# Reshaping a minibinder against a TnsA endonuclease N-terminal domain-containing protein

The target is a TnsA endonuclease N-terminal domain-containing protein from Rhodobacterales.

Target sequence: MKDDIFNGAGDQPPLPSRATRRIAKRSKYSSRGGIVVQLRGWARPRIVFFESKLEQRVLFLLLARGDLIDLWEQPPSIAYWDDEGRRRTHFFDFLIRLSSGRRVAIAVKPAKRASRIGFVRDLQCIRAAMTKDFADDLVLITDQDFTKAEALNAERYHEFSRSRNEMAFERLSDVVRSMSFPTSVGALAKFLDAGDQSFRTVFIAIYEGLLSVDRTMPIDTDTAVYLGVVR

Starting binder: MLTREELYEILKEFFKKYSNYDEVDELIDEEVPPEYHEILSKFLYFLETQSGRITAEELREYWEKFWKEEEEKQ

Modelled complex:
């Protein structure tokens, strides 16, 4: 707990979204929304917006990366010349920075639509116009690049991390090296015996590298678990 | 068969529901005959490369601009 005298009497609200363009107003038909995010390098939490279910899924997958240092949804656009000589603008969905120092611009688009409009061809023009000052790399992510289970698992990691029990995690970390692998999530949770913290603590340990599973499948009590490479 | 003006009116109704172009494209897939899917999806991408976001008042302007560009490709 930090003393935050400058900002008033209690917990500060999260910082507003960094999005560079206005987010459409909520509609009963739209999948847009926002979540509160705390990245390891951020001094305080920030609201991160998304404008579709696919963007939301990609957001959680990005947030679940162990090497993610920074994330900016709806970063500044870039201008480019398309292959017909027309001036166009491209709006990326995310700009991320990794622990390696690399910055990656991320375009998110349904695979069917990307194919229908020839988006990969346009990406060649966009990539040619992108400077190193903007990003080091450009990646297209579609709904074909991950399973729905994989995205749900990442969302659950985000939710569990917000209510993480540090003592339970330390206890799991201490004992895991004396256990036989493979085992199951359920067996580990039973061994940890931390009530409603048991399952979520095992789940967090998976994403933090202590344990390893097939993340493309739903993670439940029967899921096979291996020792990860991180100690 | 749907005329260009009929397609415009359909899109106008979809934009009352969504502002995200990928979501509007899903409505096109669900509610518009397949023979129009390619050209309408191209229109949505054209919008995406112009402004990122439009108002209902701006839709007609971009619709006309798009068709002018499409005719120039012939």
């Amino acid at each position: 707990m930090k003393d935050d005298i400058f900002n008033g009497a209690g917990d500060q609200p999260p910082l507003p979204s960094r999005a560079t363009r206005r987010i459409a107003k909520r509609s009963k038909y739209s999948s847009r929304g926002g979540i509160v995010v705390q990245l390891r390098g951020w001094a305080r939490p920030r609201i991160v917006f998304f404008e579709s279910k696919l963007e939301q899924r990609v957001l959680f997958l990005l947030l679940a990366r162990g090497d993610l240092i920074d994330l900016w949804e709806q970063p500044p656009s870039i201008a480019y010349w398309d292959d017909e000589g027309r001036r166009r603008t491209h709006f990326f969905d995310f700009l991320i920075r990794l622990s390696s120092g690399r910055r990656v611009a991320i375009a998110v688009k349904p695979a069917k639509r990307a194919s229908r409009i020839g988006f990969v061809r346009d990406l060649q023009c966009i990539r040619a116009a992108m400077t190193k000052d903007f990003a080091d790399d450009l990646v297209l992510i579609t709904d074909q690049d991950f399973t729905k289970a994989e995205a749900l698992n990442a969302e659950r990691y985000h939710e569990f991390s917000r209510s993480r029990n540090e003592m339970a995690f330390e206890r799991l970390s201490d004992v895991v090296r004396s256990m036989s692998f493979p085992t199951s999530v359920g067996a580990l949770a039973k061994f940890l015996d931390a009530g409603d913290q048991s399952f979520r603590t095992v789940f967090i340990a998976i994403y933090e590298g202590l344990l390893s599973v097939d993340r493309t499948m739903p993670i439940d009590t029967d899921t096979a678990v291996y020792l990860g490479v991180v100690r | 068969m749907l005329t260009r003006e009929e397609l415009y009116e359909i899109l106008k109704e979809f934009f009352k529901k969504y502002s995200n172009y990928d979501e509007v494209d899903e409505l096109i897939d669900e509610e518009v005959p397949p023979e129009y899917h390619e050209i309408l999806s191209k229109f949505l991408y054209f919008l995406e490369t112009q402004s990122g976001r439009i108002t209902a008042e701006e839709l007609r302007e971009y619709w006309e601009k798009f068709w002018k560009e499409e005719e120039e490709k012939q």

All structures and binding effects here were predicted by computer modelling, not measured.

## The binder's flanks and the loop after helix 3

Round 1 combined D29P and K73D. The binder's Asp29, in helix 2, had formed salt bridges with the target's Lys112 and Arg116, and its Lys73, in helix 4, had paired with the target's Glu84. If both swaps were made, the prediction ran, the binder would bind far worse, so the starting sequence remained the working design. The variant could not be placed reliably. Proline probably strained the helix while removing a useful charge, and aspartate may have repelled Glu84.

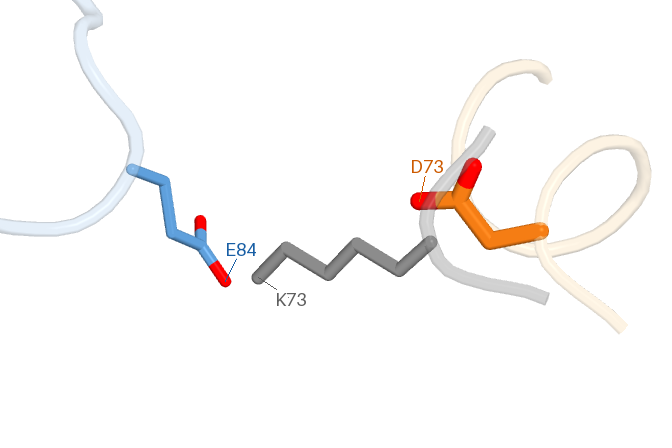
K73D beside the target's Glu84, with the variant overlaid on the earlier design's pose; the old side chain is gray, the new one orange and target residues blue. Only one of the repeated predictions is pictured each time, with dashes for its possible hydrogen bonds; the discussion ignores those that don't recur across predictions.

Round 2 tried R53K in the loop after helix 3. Arg53 had paired with the target's Glu51 and hydrogen-bonded to its Arg22 backbone, while lying near the like charge of its Arg21. With lysine in place, predicted binding stayed about level, and the swap was not kept. Lys53 retained only the Glu51 salt bridge, suggesting that positive charge was the main requirement here.

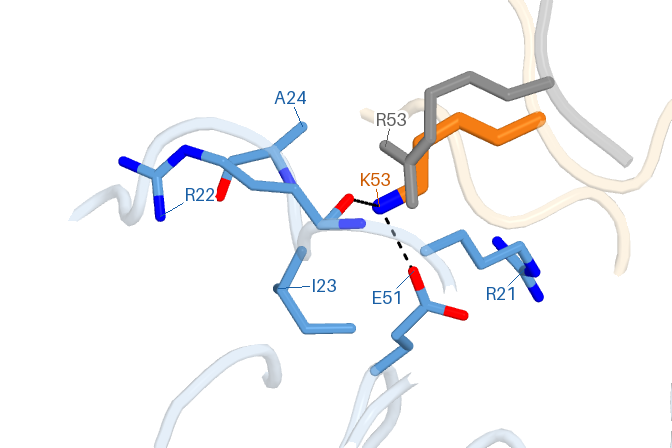
R53K with the target's Arg21, Arg22, Ile23, Ala24 and Glu51.

Round 3 made Q50H in helix 3, where glutamine had only grazed the target's Arg87 and Arg88. This left an about equally good predicted binder and was set aside. His50 lay against Arg88 and hydrogen-bonded to it, but the binder's Phe46 lost contact with that same arginine, so gain and loss may have cancelled.

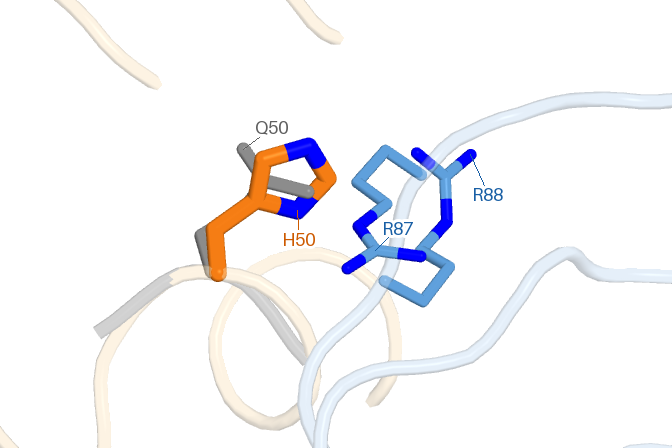
Q50H next to the target's Arg87 and Arg88.

## The binder's Tyr45 and the surface of helix 2

Round 4 joined E23V with Y45G. Glu23, in helix 2, had hydrogen-bonded to the side chain and backbone of the target's Ser31. Tyr45, in helix 3, had rested against the target's Ile117, Phe119 and Asp122, also hydrogen-bonding to the aspartate. If these swaps were made, the binder was expected to bind worse, and they were dropped. No dependable pose emerged. Valine's side chain cannot hydrogen-bond, and glycine both removes the ring and loosens helices, so either could have been responsible.

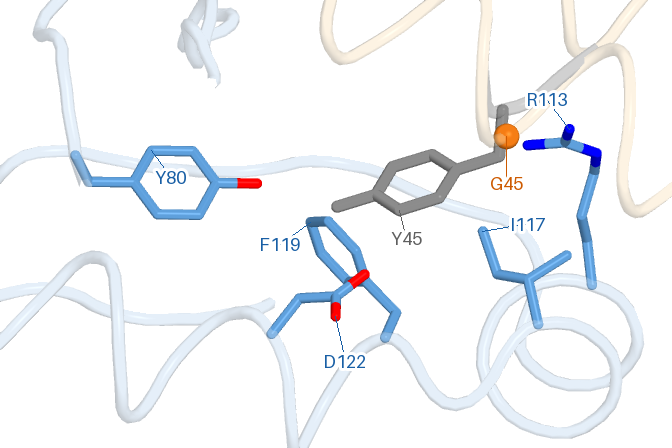
Y45G facing the target's Tyr80, Arg113, Ile117, Phe119 and Asp122.

Round 5 paired Y45H with R53K, changing the ring beside the target's Ile117, Phe119 and Asp122 and the arginine paired with its Glu51. With both in place, predicted binding fell, and neither was kept. Lys53 held Glu51 and the Arg22 backbone. His45 still reached Ile117 and hydrogen-bonded to Asp122, but no longer met Phe119. Since R53K alone had been neutral, the smaller, more polar ring was the likely cause.

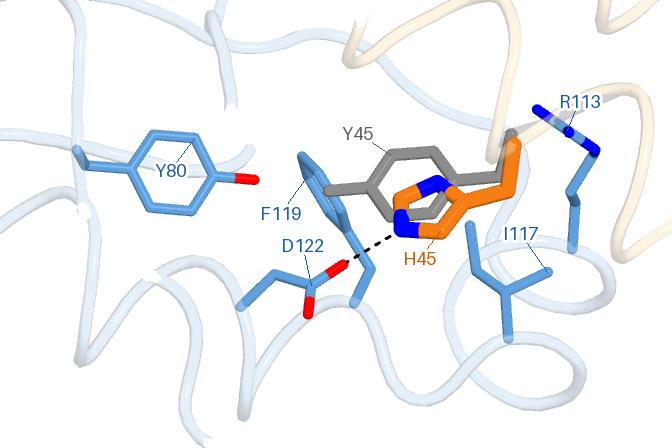
Y45H with the target's Tyr80, Arg113, Ile117, Phe119 and Asp122.

Round 6 tested E23K and L44W. Glu23 had bonded to the target's Ser31, while Leu44, in helix 3, had just brushed the target's Arg113. The pair left a far weaker predicted binder and was discarded. The model found no convincing placement. Lysine could not accept the hydrogen bonds that glutamate had, and tryptophan may have been too bulky, but their effects could not be separated.

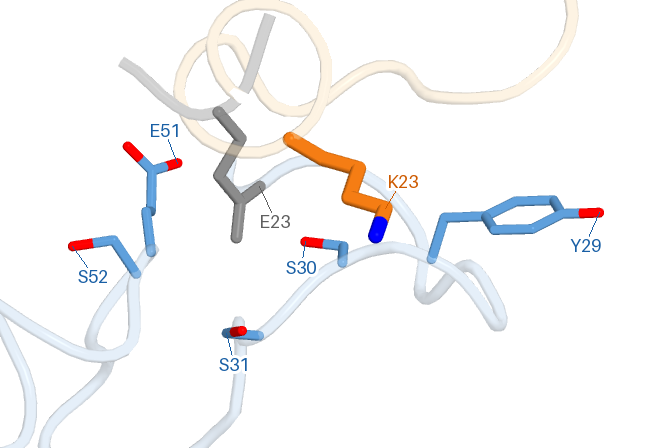
E23K, overlaid on the earlier design's pose, near the target's Tyr29, Ser30, Ser31, Glu51 and Ser52.

Round 7 made E30K in helix 2, at a position with no consistent target contact. If this swap was made, the model indicated, the binder would bind better, and the variant became the working design. Lys30 also stayed clear of the target, and the binder's Gly52 lost a backbone hydrogen bond to the target's Arg21, so contacts did not explain the gain. Lysine may have eased repulsion within a very acidic helix.

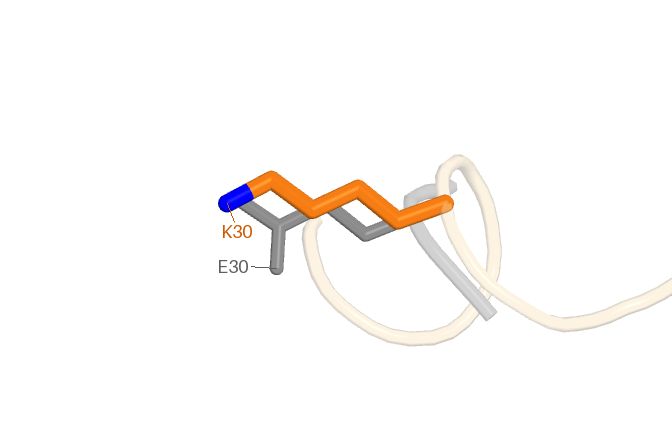
E30K, with no target residue near enough to be drawn.

Round 8 combined Y45N and K73A, replacing the ring against the target's Ile117, Phe119 and Asp122 and the lysine paired with its Glu84. With these in place, predicted binding fell steeply, and both were dropped. Asn45 only skimmed the target, Ala73 had no lasting partner, and the binder's Glu23, Phe46 and Glu69 also lost contacts. The result fitted a need for a large ring at position 45, though the missing salt bridge may have contributed.

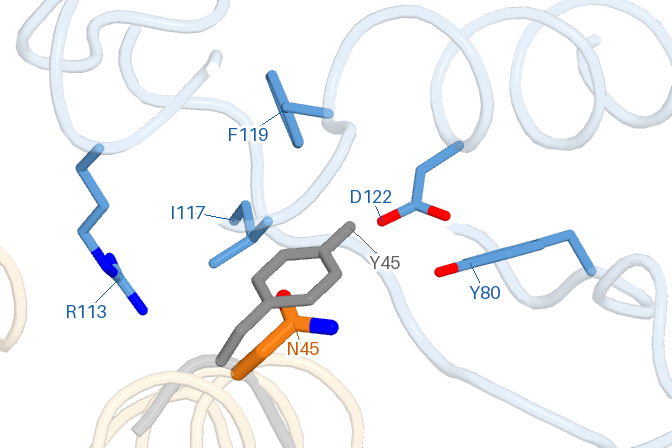
Y45N opposite the target's Tyr80, Arg113, Ile117, Phe119 and Asp122.

## Acids along the target's basic patch

Round 9 tried D25E in helix 2, where aspartate had lain against the target's Arg113 and formed salt bridges with it and Arg116. The swap left an about equally good predicted binder and was not adopted. Glu25 made the same contacts, although the binder's Asp22 lost its bridge to the target's Lys109. The flexible arginines apparently accommodated either length of acid.

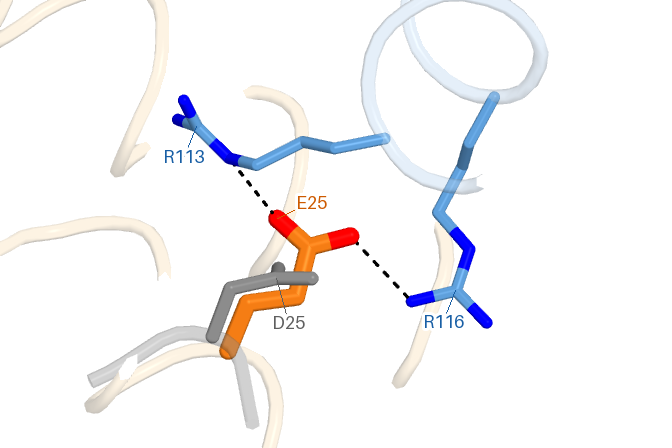
D25E with the target's Arg113 and Arg116.

Round 10 made E48L in helix 3. Glu48 had formed salt bridges with the target's Lys109 and Arg113. If leucine took its place, the binder was predicted to bind far worse, so glutamate stayed. Leu48 made only glancing contact with the target's Thr89, Phe91 and Lys109, and the binder's Phe46 came away from the target's Arg88. A hydrophobic side chain probably could not make up for the lost charge pairing.

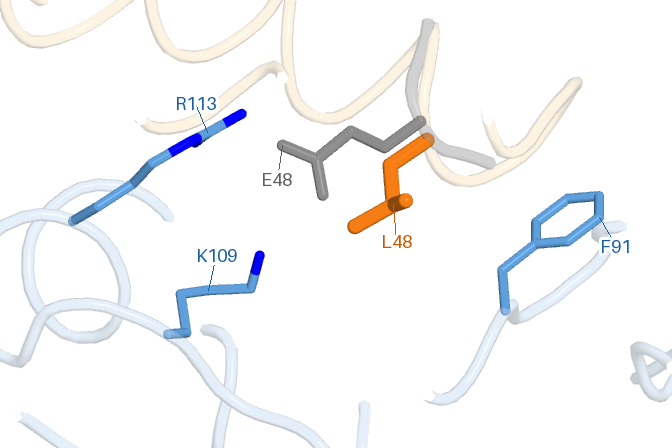
E48L near the target's Phe91, Lys109 and Arg113.

Round 11 brought together D29E and F46R. Asp29 had bridged the target's Lys112 and Arg116, and Phe46, in helix 3, had leaned on the target's Arg88. With both swaps in place, predicted binding rose, and this became the working design. Glu29 lay along Lys112 and paired with it, while Arg46 sat near the like charge of the target's Arg86. The binder's Glu58 gained a salt bridge to the target's Arg22, and its Arg53 met the target's Ala24, but its Glu23 and Glu69 lost contacts. These mixed changes gave no clear reason to credit either swap.

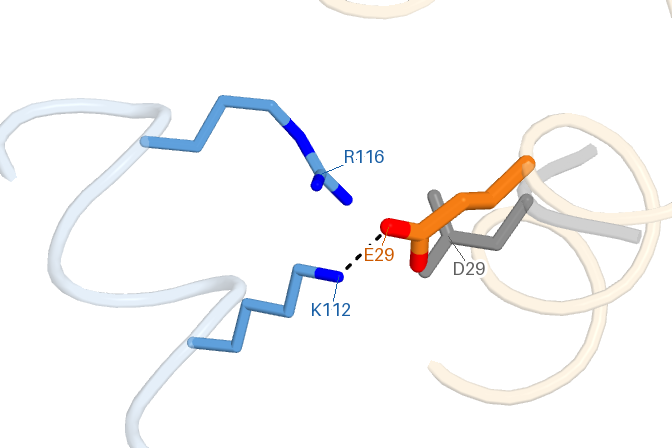
D29E beside the target's Lys112 and Arg116.

Round 12 coupled D22S with E29D, both in helix 2. Asp22 had bridged the target's Lys109 and Arg113 and touched its Pro110, while Glu29 had paired with its Lys112. The combination left a weaker predicted binder and was dropped. Asp29 reached both Lys112 and Arg116, but Ser22 kept only the Pro110 contact, and the binder's Asp25 lost its bridge to Arg113. Removing the charge at position 22 seemed the likelier cause.

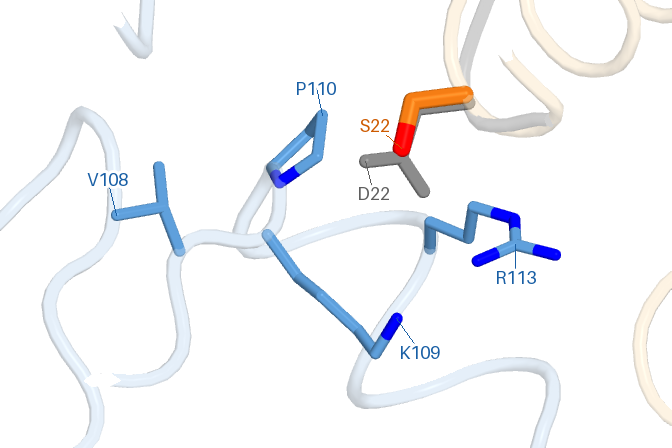
D22S with the target's Val108, Lys109, Pro110 and Arg113.

## Side chains of binder helices 2 and 3

Round 13 made F43A and R46F in helix 3. Phe43 had no regular target contact, and Arg46 had been close to the target's Arg86. If both changes were made, the binder was expected to bind better, and they were carried forward. Ala43 stayed off the target, while the restored Phe46 again lay against Arg88. The binder's Glu69 regained the target's Arg86, and its Glu23 regained the target's Ser31 backbone. Relief of charge repulsion may have helped, as may an indirect effect of alanine on the binder's own packing.

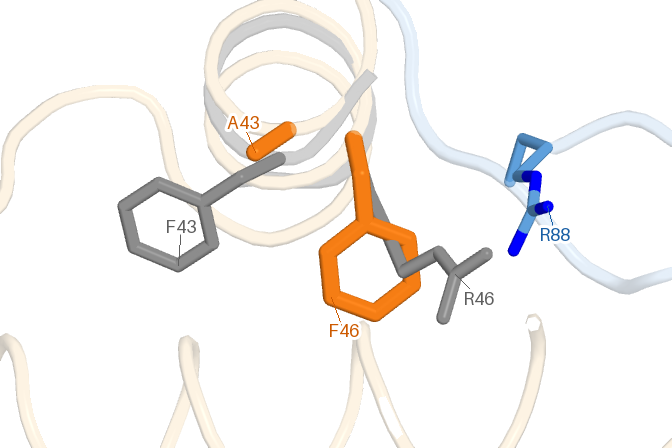
R46F and F43A, shown with the target's Arg88.

Round 14 tested E23Y with Q50K. Glu23 had hydrogen-bonded to the target's Ser31 backbone, and Gln50 had lightly touched its Arg87, Arg88 and Phe91. With this pair in place, predicted binding fell sharply, and neither was kept. Tyr23 only grazed the target's Tyr29, and Lys50 put a positive charge beside Arg88. Both the lost hydrogen bond and the repulsion were plausible causes.

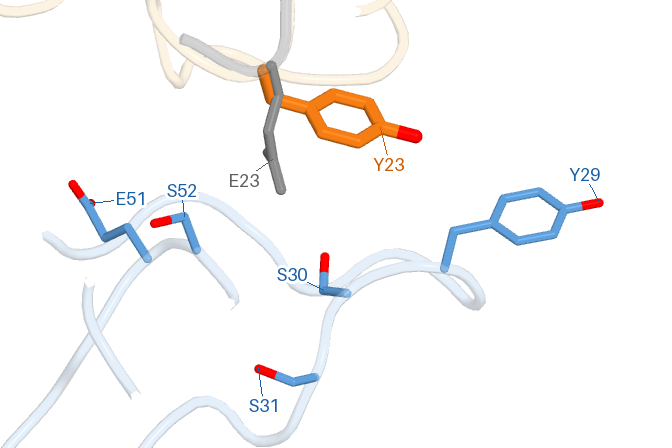
E23Y near the target's Tyr29, Ser30, Ser31, Glu51 and Ser52.

Round 15 tried L44N, where leucine had made slight contact with the target's Arg113. This left an about equally good predicted binder, and the working design was unchanged. Asn44 was just as marginal a contact, suggesting that the interface depended little on this side chain.

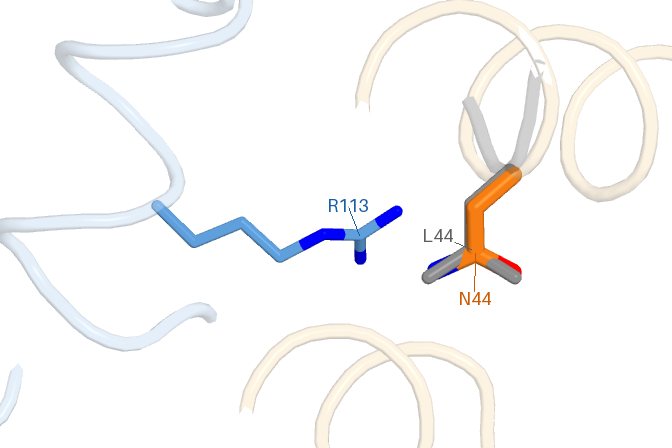
L44N beside the target's Arg113.

Round 16 made E29D alone, shortening the acid that by then bridged the target's Lys112 and Arg116. If aspartate returned, the binder was predicted to bind about equally well, so Glu29 stayed. Asp29 kept both bridges, suggesting that charge mattered more than length and pointing further toward D22S as the cause in round 12.

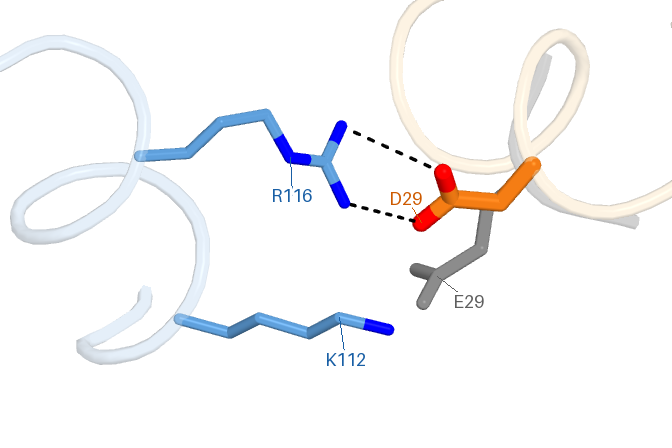
E29D with the target's Lys112 and Arg116.

## The whole interface

The best design came from round 13 and differed from the start by D29E, E30K and F43A. It had a confidently modelled interface and was predicted to bind far better than the starting binder.

Final binder: MLTREELYEILKEFFKKYSNYDEVDELIEKEVPPEYHEILSKALYFLETQSGRITAEELREYWEKFWKEEEEKQ

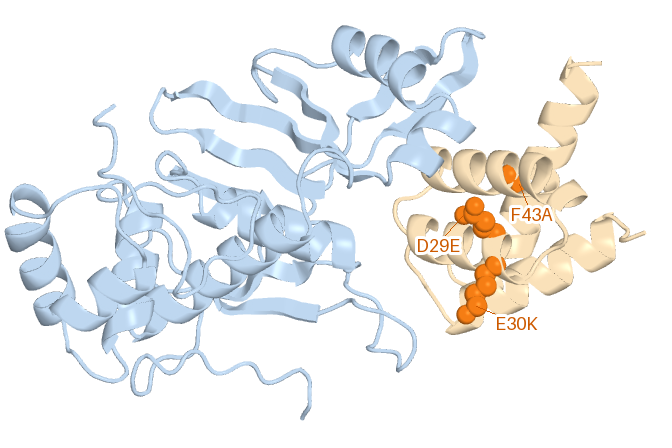
The final complex, with the target pale blue, the binder pale orange and side chains that differ from the start as orange spheres.

The predictions favored acids at binder positions 22, 25, 29 and 48, facing the target's Lys109, Lys112, Arg113 and Arg116. Either aspartate or glutamate served at 25 and 29, whereas leucine at 48 was very costly. They also favored tyrosine at 45, whose ring covered the target's Ile117 and Phe119 while hydrogen-bonding to its Asp122.

Around this core, the preferred binder had Phe46 and Thr49 against the target's Arg88, Glu69 paired with the target's Arg86 and Arg88, and positive charges at 53 and 73 for the target's Glu51 and Glu84. The binder's Lys17 and Tyr18 lay against the target's Tyr29, and its Glu23 bonded to the target's Ser31 backbone. Away from the target, the best design carried lysine at 30 and alanine at 43.

The predictions argued against shrinking Tyr45, replacing Glu23, removing the acid at 22, putting proline in helix 2 or placing lysine at 50, though each was tested only alongside another swap.